Scientist: What kind of surface does this minibinder cover on its target, the DnaB-like helicase N-terminal domain-containing protein from Paraburkholderia?

Target sequence: MIRFEDDARTRGEQLVLRSILLGYPLAQFDWRSLRAKDFAHDLHGRIFQHACELLNAHVAPDPAAMLASIRNEDCGCGMRDIAEYLAWLVGSDPYFSKDRIEALAAFLDALCNQREAEVQTEAKRRGK

Starting binder: SRKEIRKLIKIYKKLIKIYEEIKKELLEMEEKEGGEEREEIEKKLDKVRRIITILKIKLFLAEEDLQ

A model of the two together, with the target as the first chain:
Amino acid sequence: MIRFEDDARTRGEQLVLRSILLGYPLAQFDWRSLRAKDFAHDLHGRIFQHACELLNAHVAPDPAAMLASIRNEDCGCGMRDIAEYLAWLVGSDPYFSKDRIEALAAFLDALCNQREAEVQTEAKRRGK
Amino acid sequence: SRKEIRKLIKIYKKLIKIYEEIKKELLEMEEKEGGEEREEIEKKLDKVRRIITILKIKLFLAEEDLQ
């Protein structure tokens, strides 16, 4: 089973992915401003990227569509592990509360700040 | 083994259908209710959404095992 250390960044990323998989709360934030590289964990970024690709194609990112999309990228060696991880994401948190929505918003704000810092760094590098 | 997998696939599809109907009923009730009743319906919807999502993942894995 895929397992990460339990820290605030990892929990925030897991909450974003859980919200996408359950269809919660997409209307409360513009998650389209996120990028795969904004995620600290490569796997989380890949899952997010596949969800974005499905939505851009006007396909709901439900579990079957998500797993089929991920399989096209991976050769299947980790497909069962990925599927079990998605099931764990959905089933490990017994409720979705207002406090978690506020935490999600704070997490997204932190990611936007990270992106702004990256833009400033890149602008300085190009200005050379 | 394949016969058992086909049996599981049929069960998962039936369960998904049942829970999708429950979800539809809960959504209709949510539109009519306010206050504390609506919040209780939203908690049930969260549970039903999680069940459907897990069942769909289990169905995907069972179909993979059939290949």
């Amino acid at each position: 089973m895929i397992r990460f250390e339990d820290d605030a960044r990892t929990r925030g990323e897991q909450l974003v992915l859980r919200s996408i998989l359950l269809g919660y709360p997409l209307a409360q934030f513009d998650w389209r401003s996120l990028r795969a590289k904004d995620f600290a964990h490569d796997l989380h970024g890949r899952i997010f990227q596949h969800a974005c690709e499905l939505l851009n194609a006007h396909v709901a990112p439900d579990p079957a569509a998500m797993l089929a999309s991920i399989r096209n990228e991976d050769c299947g060696c980790g497909m069962r592990d990925i599927a079990e991880y998605l099931a764990w994401l959905v089933g490990s948190d017994p409720y979705f509360s207002k406090d978690r929505i506020e935490a999600l918003a704070a997490f997204l704000d932190a990611l936007c700040n990270q992106r702004e810092a990256e833009v400033q760094t890149e602008a300085k590098r190009r200005g050379k | 083994s394949r016969k058992e997998i086909r049996k599981l696939i049929k069960i998962y599809k039936k369960l998904i259908k049942i829970y999708e109907e429950i979800k539809k009923e809960l959504l209709e009730m949510e539109e009519k209710e306010g206050g504390e009743e609506r919040e209780e319906i939203e908690k049930k919807l969260d549970k039903v959404r999680r069940i459907i999502t897990i069942l769909k993942i289990k169905l995907f894995l069972a179909e993979e095992d059939l290949q």

Colleague: A largely nonpolar, helical one. The target's L21, L22, P63, L67, M79, A83, L86, A87 and V90 form the middle, with R18 and the loop from D93 to F96 at one end and R71 and R80 at the other. The binder lays its second helix along it. Every structure and outcome here is computed, with no experiment behind it.

Scientist: With the starting binder as the reference, what does F to S at position 60 do?

Colleague: It is predicted to destabilize the complex. The binder's F60 rests on the target's L67 and M79. The mutant has no reliable placement, but small, polar serine presumably leaves that greasy patch uncovered.

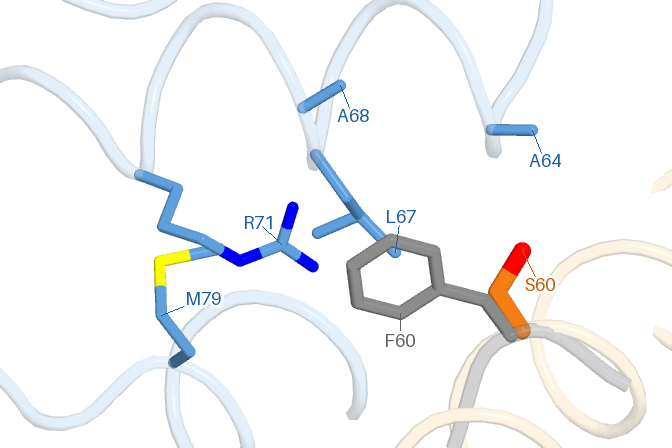
F to S at position 60 near the target's L67 and M79, with the old side chain gray, the new one orange and target residues blue. Here and below, any dashes link polar atoms that lie close in one sampled model; the text follows the consensus of the predictions, so the two can differ.

Scientist: And R to E at position 50?

Colleague: That mutant is a poorer predicted binder. R50 lies against the target's L22, V90 and P94, close to the like-charged R18. Reversing the charge might seem attractive, yet the binding mode becomes uncertain. Perhaps this site needs a longer side chain or disfavors an acid.

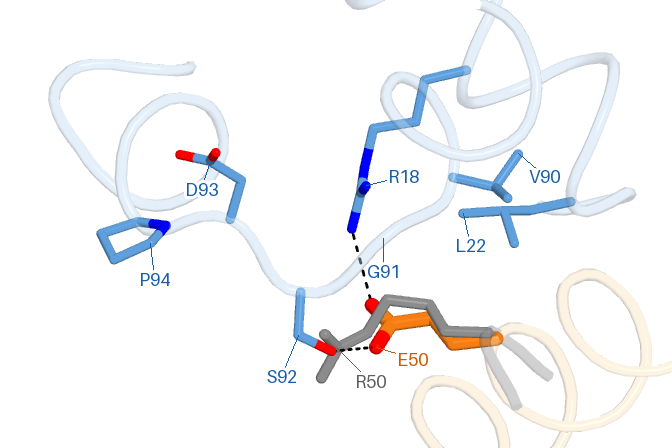
R to E at position 50, with the target's R18, L22, V90 and P94.

Scientist: What about I to F at position 57?

Colleague: It is expected to hurt. I57 nestles among the target's P63, L67, A83, L86 and A87. The mutant finds no convincing fit, and I suspect a rigid ring is the wrong shape for that hollow.

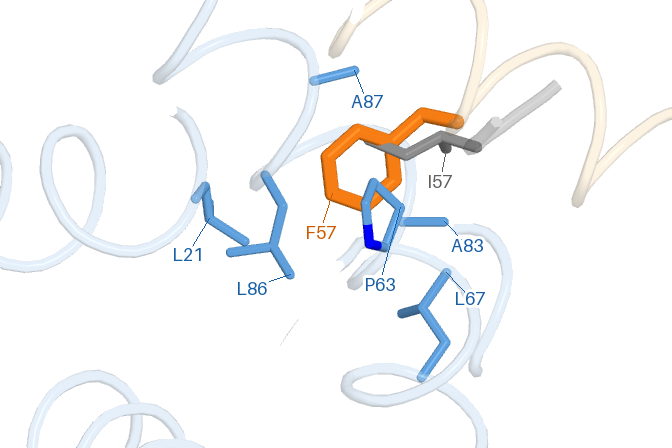
I to F at position 57, with the target's P63, L67, A83, L86 and A87.

Scientist: How does F to K at position 60 fare?

Colleague: It comes out behind in the prediction, without a dependable binding mode. Lysine has length but would bring a charge to the target's L67 and M79. Together with serine, it suggests that this patch wants a broad nonpolar face.

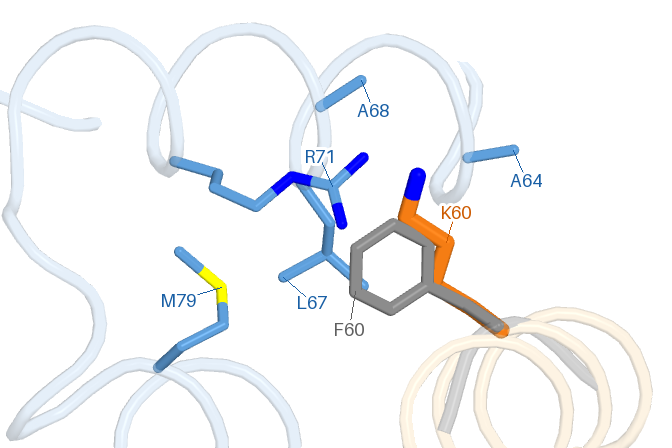
F to K at position 60, laid onto the earlier design's pose, with the target's L67, R71 and M79.

Scientist: Suppose we combine L to F at position 45 with I to M at position 57?

Colleague: The pair is predicted to bind more weakly, and its placement is unclear. L45 makes no lasting contact with the target, whereas I57 is central. Flexible methionine may fill the hollow less well, but the two mutations can't be separated.

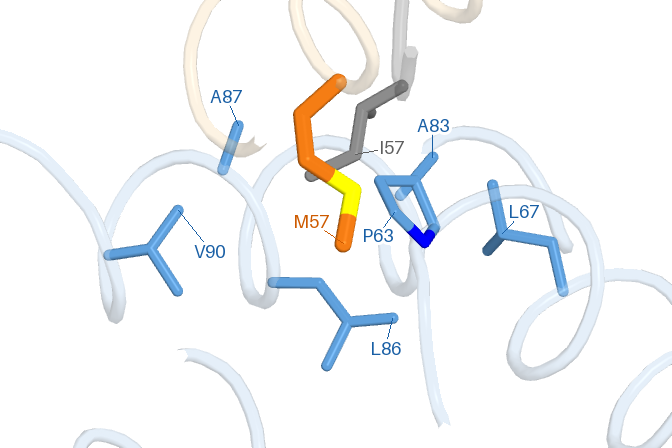
I to M at position 57, with the target's P63, A83, L86 and A87.

Scientist: What happens with D to Y at position 46?

Colleague: It is predicted to stabilize the complex greatly, and becomes the reference. D46 lies against the target's Y24, while tyrosine reaches L22 and F96 and hydrogen bonds to the backbone of D93. The binder's R49 and R50 gain hydrogen bonds to the backbones of target L22 and V90, and R50 is no longer close to R18. A ring with a polar tip probably suits this mix of greasy side chains and exposed backbone.

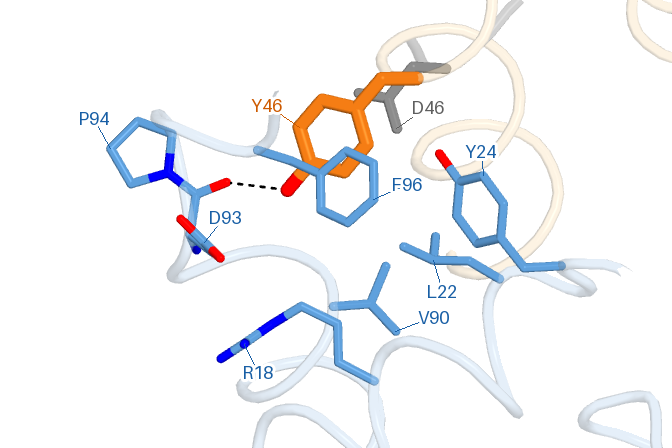
D to Y at position 46, with the target's L22, Y24, D93 and F96.

Scientist: And T to F at position 53?

Colleague: This mutant comes out far ahead in the prediction and takes over as the reference. T53 touches the target's L21, P63 and V90 and hydrogen bonds to the L21 backbone. Phenylalanine gives up that bond, keeps the packing and adds L86. Some neighboring binder residues lose contacts, but filling this nonpolar pocket apparently outweighs those losses.

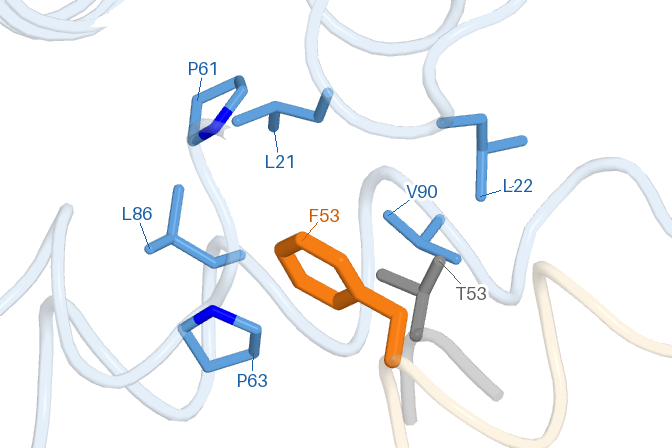
T to F at position 53, with the target's L21, P63, L86 and V90.

Scientist: Does K to R at position 43 matter?

Colleague: The prediction is essentially unchanged, so the reference stays. Lysine grazes the target's Y95 and arginine grazes F96, both at the rim of the interface.

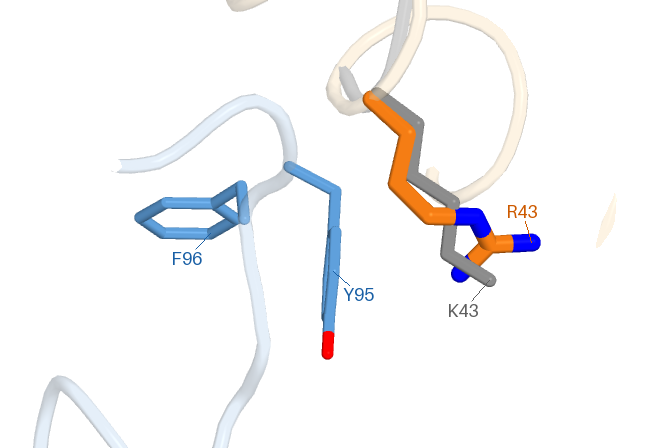
K to R at position 43, with the target's Y95 and F96.

Scientist: What about I to W at position 57?

Colleague: It is predicted to bind much more weakly. In this reference, I57 sits against the target's P63, A83 and A87, and the tryptophan mutant has no trustworthy placement. So large a ring probably keeps the helix from settling against the target.

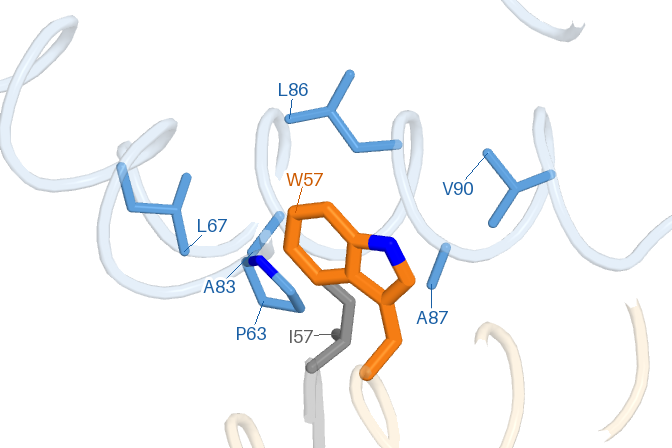
I to W at position 57, with the target's P63, A83 and A87.

Scientist: How about K to E at position 47 together with F to W at position 60?

Colleague: Together they are expected to help, and both enter the reference. Position 47 only brushes the target's P94 either way. W60 keeps phenylalanine's contacts with the target's L67 and A83 and adds M79, while the binder's I54 and I57 regain target V90 and L86. The broader ring is a plausible cause, but neither mutation appears alone.

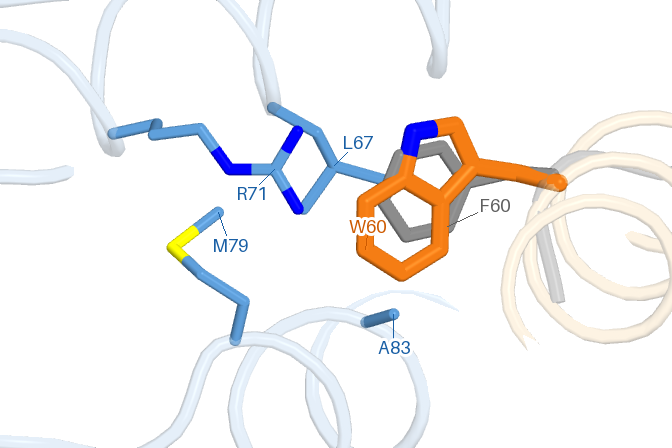
F to W at position 60, with the target's L67, M79 and A83.

Scientist: And Y to L at position 46?

Colleague: That is predicted to destabilize the complex. Y46 now touches the target's L22, Y95 and F96 and bonds to the D93 backbone. Leucine reaches just L22 and Y24, and has no hydroxyl to offer. The binder's R50 also loses its bond to the target's G91 backbone and is back near R18. Nonpolar character alone seems insufficient here.

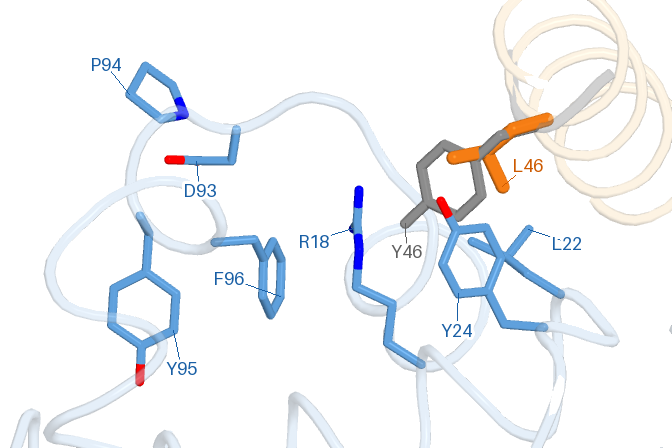
Y to L at position 46, with the target's L22, Y24, D93, Y95 and F96.

Scientist: What does F to L at position 53 do?

Colleague: It makes a much poorer predicted binder. Leucine keeps the target's L21, P63 and V90 and picks up L22, but loses D62 and L86. It likely lacks the reach and flat face to fill the pocket.

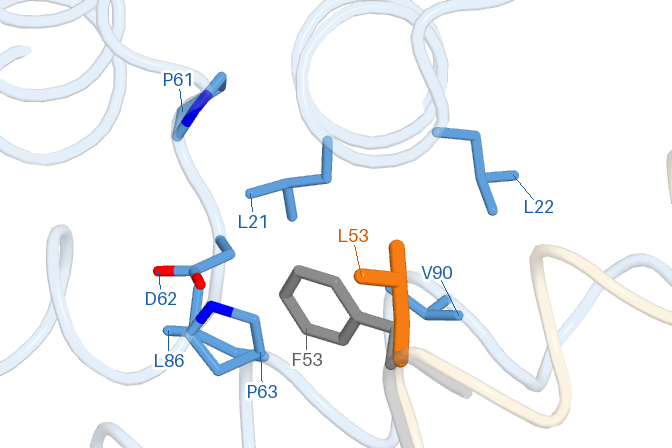
F to L at position 53, with the target's L21, L22, D62, P63, L86 and V90.

Scientist: Is K to R at position 43 any different on the present reference?

Colleague: It again comes out level. A glancing touch on the target's Y95 gives way to one on F96, and lysine stays.

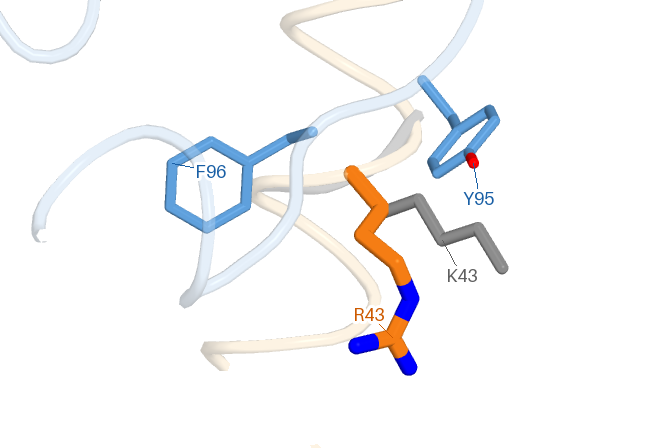
K to R at position 43, beside the target's Y95 and F96.

Scientist: And I to F at position 57 in this setting?

Colleague: It comes out behind in the prediction. The ring keeps the target's P63, A83 and A87 but trades L86 for E84. The binder's I54 moves from target V90 to A87, and its L61 loses R80 and A83. Despite new contacts from binder K43 and R49, the extra bulk seems to unseat its neighbors.

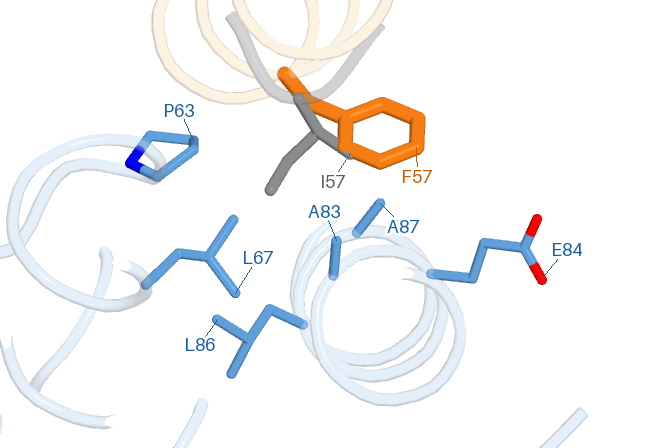
I to F at position 57, with the target's P63, A83, E84, L86 and A87.

Scientist: What about E to Q at position 42?

Colleague: It is expected neither to help nor to hurt, and isn't kept. Either residue just skims the target's Y24, so the charge seems unimportant.

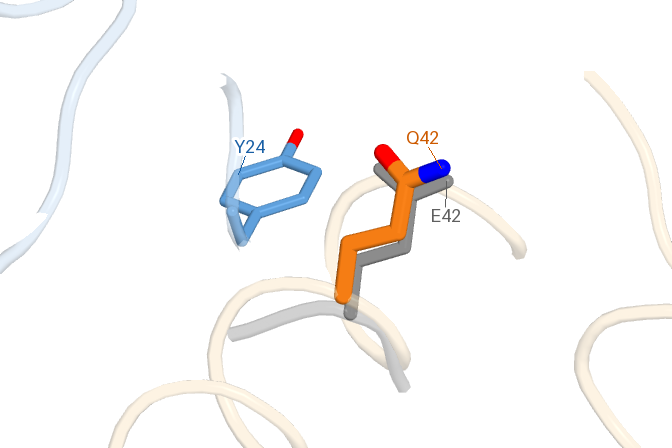
E to Q at position 42, with the target's Y24.

Scientist: And E to H at position 64?

Colleague: Predicted binding is about the same, so E64 remains. Its salt bridge with the target's R71 gives way to faint contacts with R71 and R80. Salt bridges at an interface's edge compete with water, which may explain the small cost.

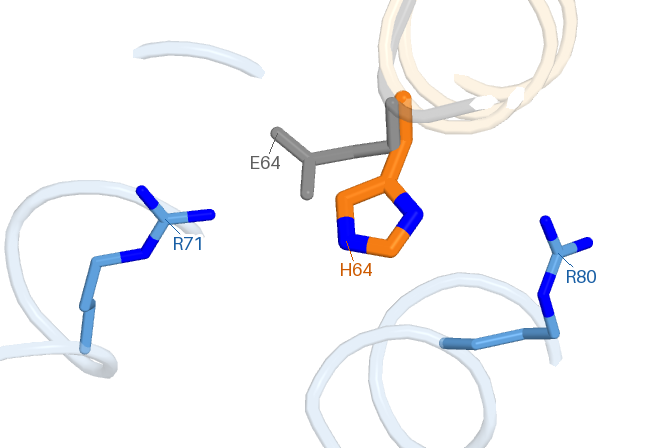
E to H at position 64, with the target's R71 and R80.

Scientist: How does R to K at position 49 fare with L to Y at position 61?

Colleague: The prediction is a draw, and neither is carried forward. Position 49 stays marginal, near the target's L22. Y61 keeps leucine's contacts with target R80 and A83 and hydrogen bonds to the backbones of R80 and E84. Other contacts shift, with the binder's F53 losing target D62 and its I57 losing L86, so gains and losses may cancel.

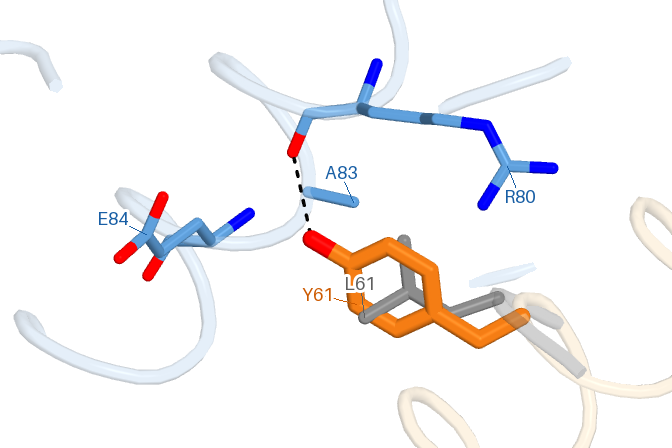
L to Y at position 61, with the target's R80, A83 and E84.

Scientist: What happens with F to M at position 53?

Colleague: The mutant is predicted to bind more weakly. Methionine holds the target's L21, P63 and V90 but misses D62 and L86. Threonine and leucine miss L86 too, which suggests that the ring's reach matters.

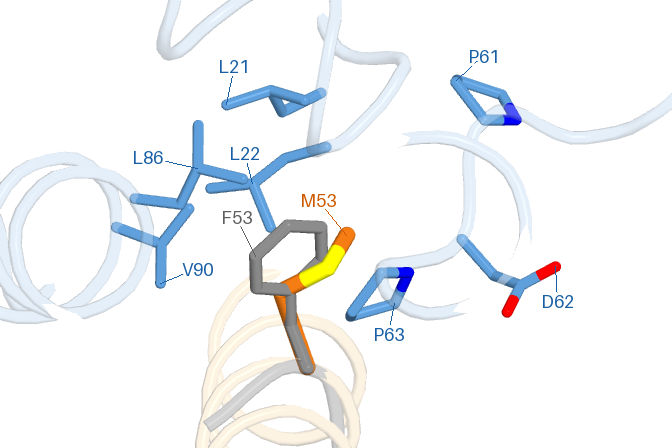
F to M at position 53, with the target's L21, D62, P63, L86 and V90.

Scientist: And L to K at position 8 with R to K at position 50?

Colleague: They leave predicted binding roughly where it is, so the reference stands. Position 8, on the binder's first helix, has no persistent target contact. K50 still lies on the target's L22 and V90, but loses P94 and swaps backbone bonds with V90 and G91 for one with D93, which the binder's Y46 gives up. Either long, positive side chain seems able to serve.

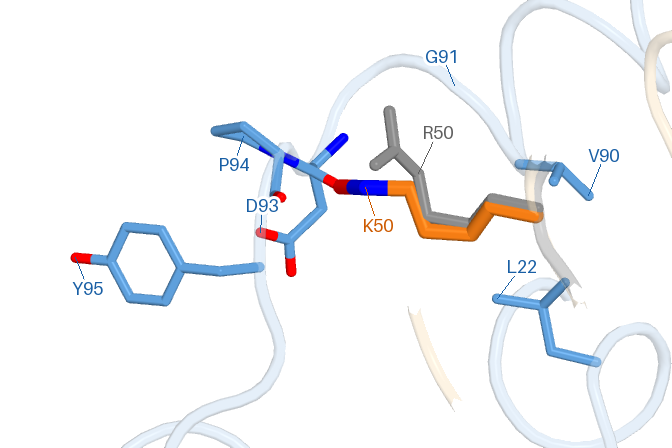
R to K at position 50, with the target's L22, V90, G91, D93 and P94.

Scientist: Which design is best overall?

Colleague: The one with D to Y at position 46, K to E at position 47, T to F at position 53 and F to W at position 60. It is a far better predicted binder than the start, with a confidently modelled interface.

Final binder: SRKEIRKLIKIYKKLIKIYEEIKKELLEMEEKEGGEEREEIEKKLYEVRRIIFILKIKLWLAEEDLQ

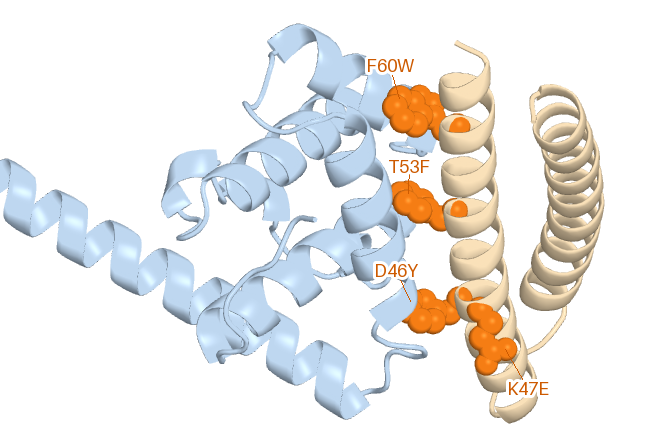
The final complex, with the target pale blue, the binder pale orange and side chains that differ from the start as orange spheres.

Scientist: So what does this target want from a binder?

Colleague: The predictions favor a helix with aromatic side chains around a compact center. Binder position 46 wants tyrosine, covering the target's L22, Y95 and F96 and bonding to the D93 backbone. Position 53 wants phenylalanine, reaching L86 in the pocket. Position 60 suits a large aromatic over L67 and M79. Between them, position 57 favors isoleucine, and position 50 a long, positive donor for the target's backbone. The binder's K56, E64 and D65 pair with the target's D62, R71 and R80, though E64 appears replaceable, and rim positions 42 and 43 tolerate conservative swaps.

The predictions argue against rings at binder position 57, glutamate at 50, serine or lysine at 60, and smaller, nonaromatic side chains at 46 and 53.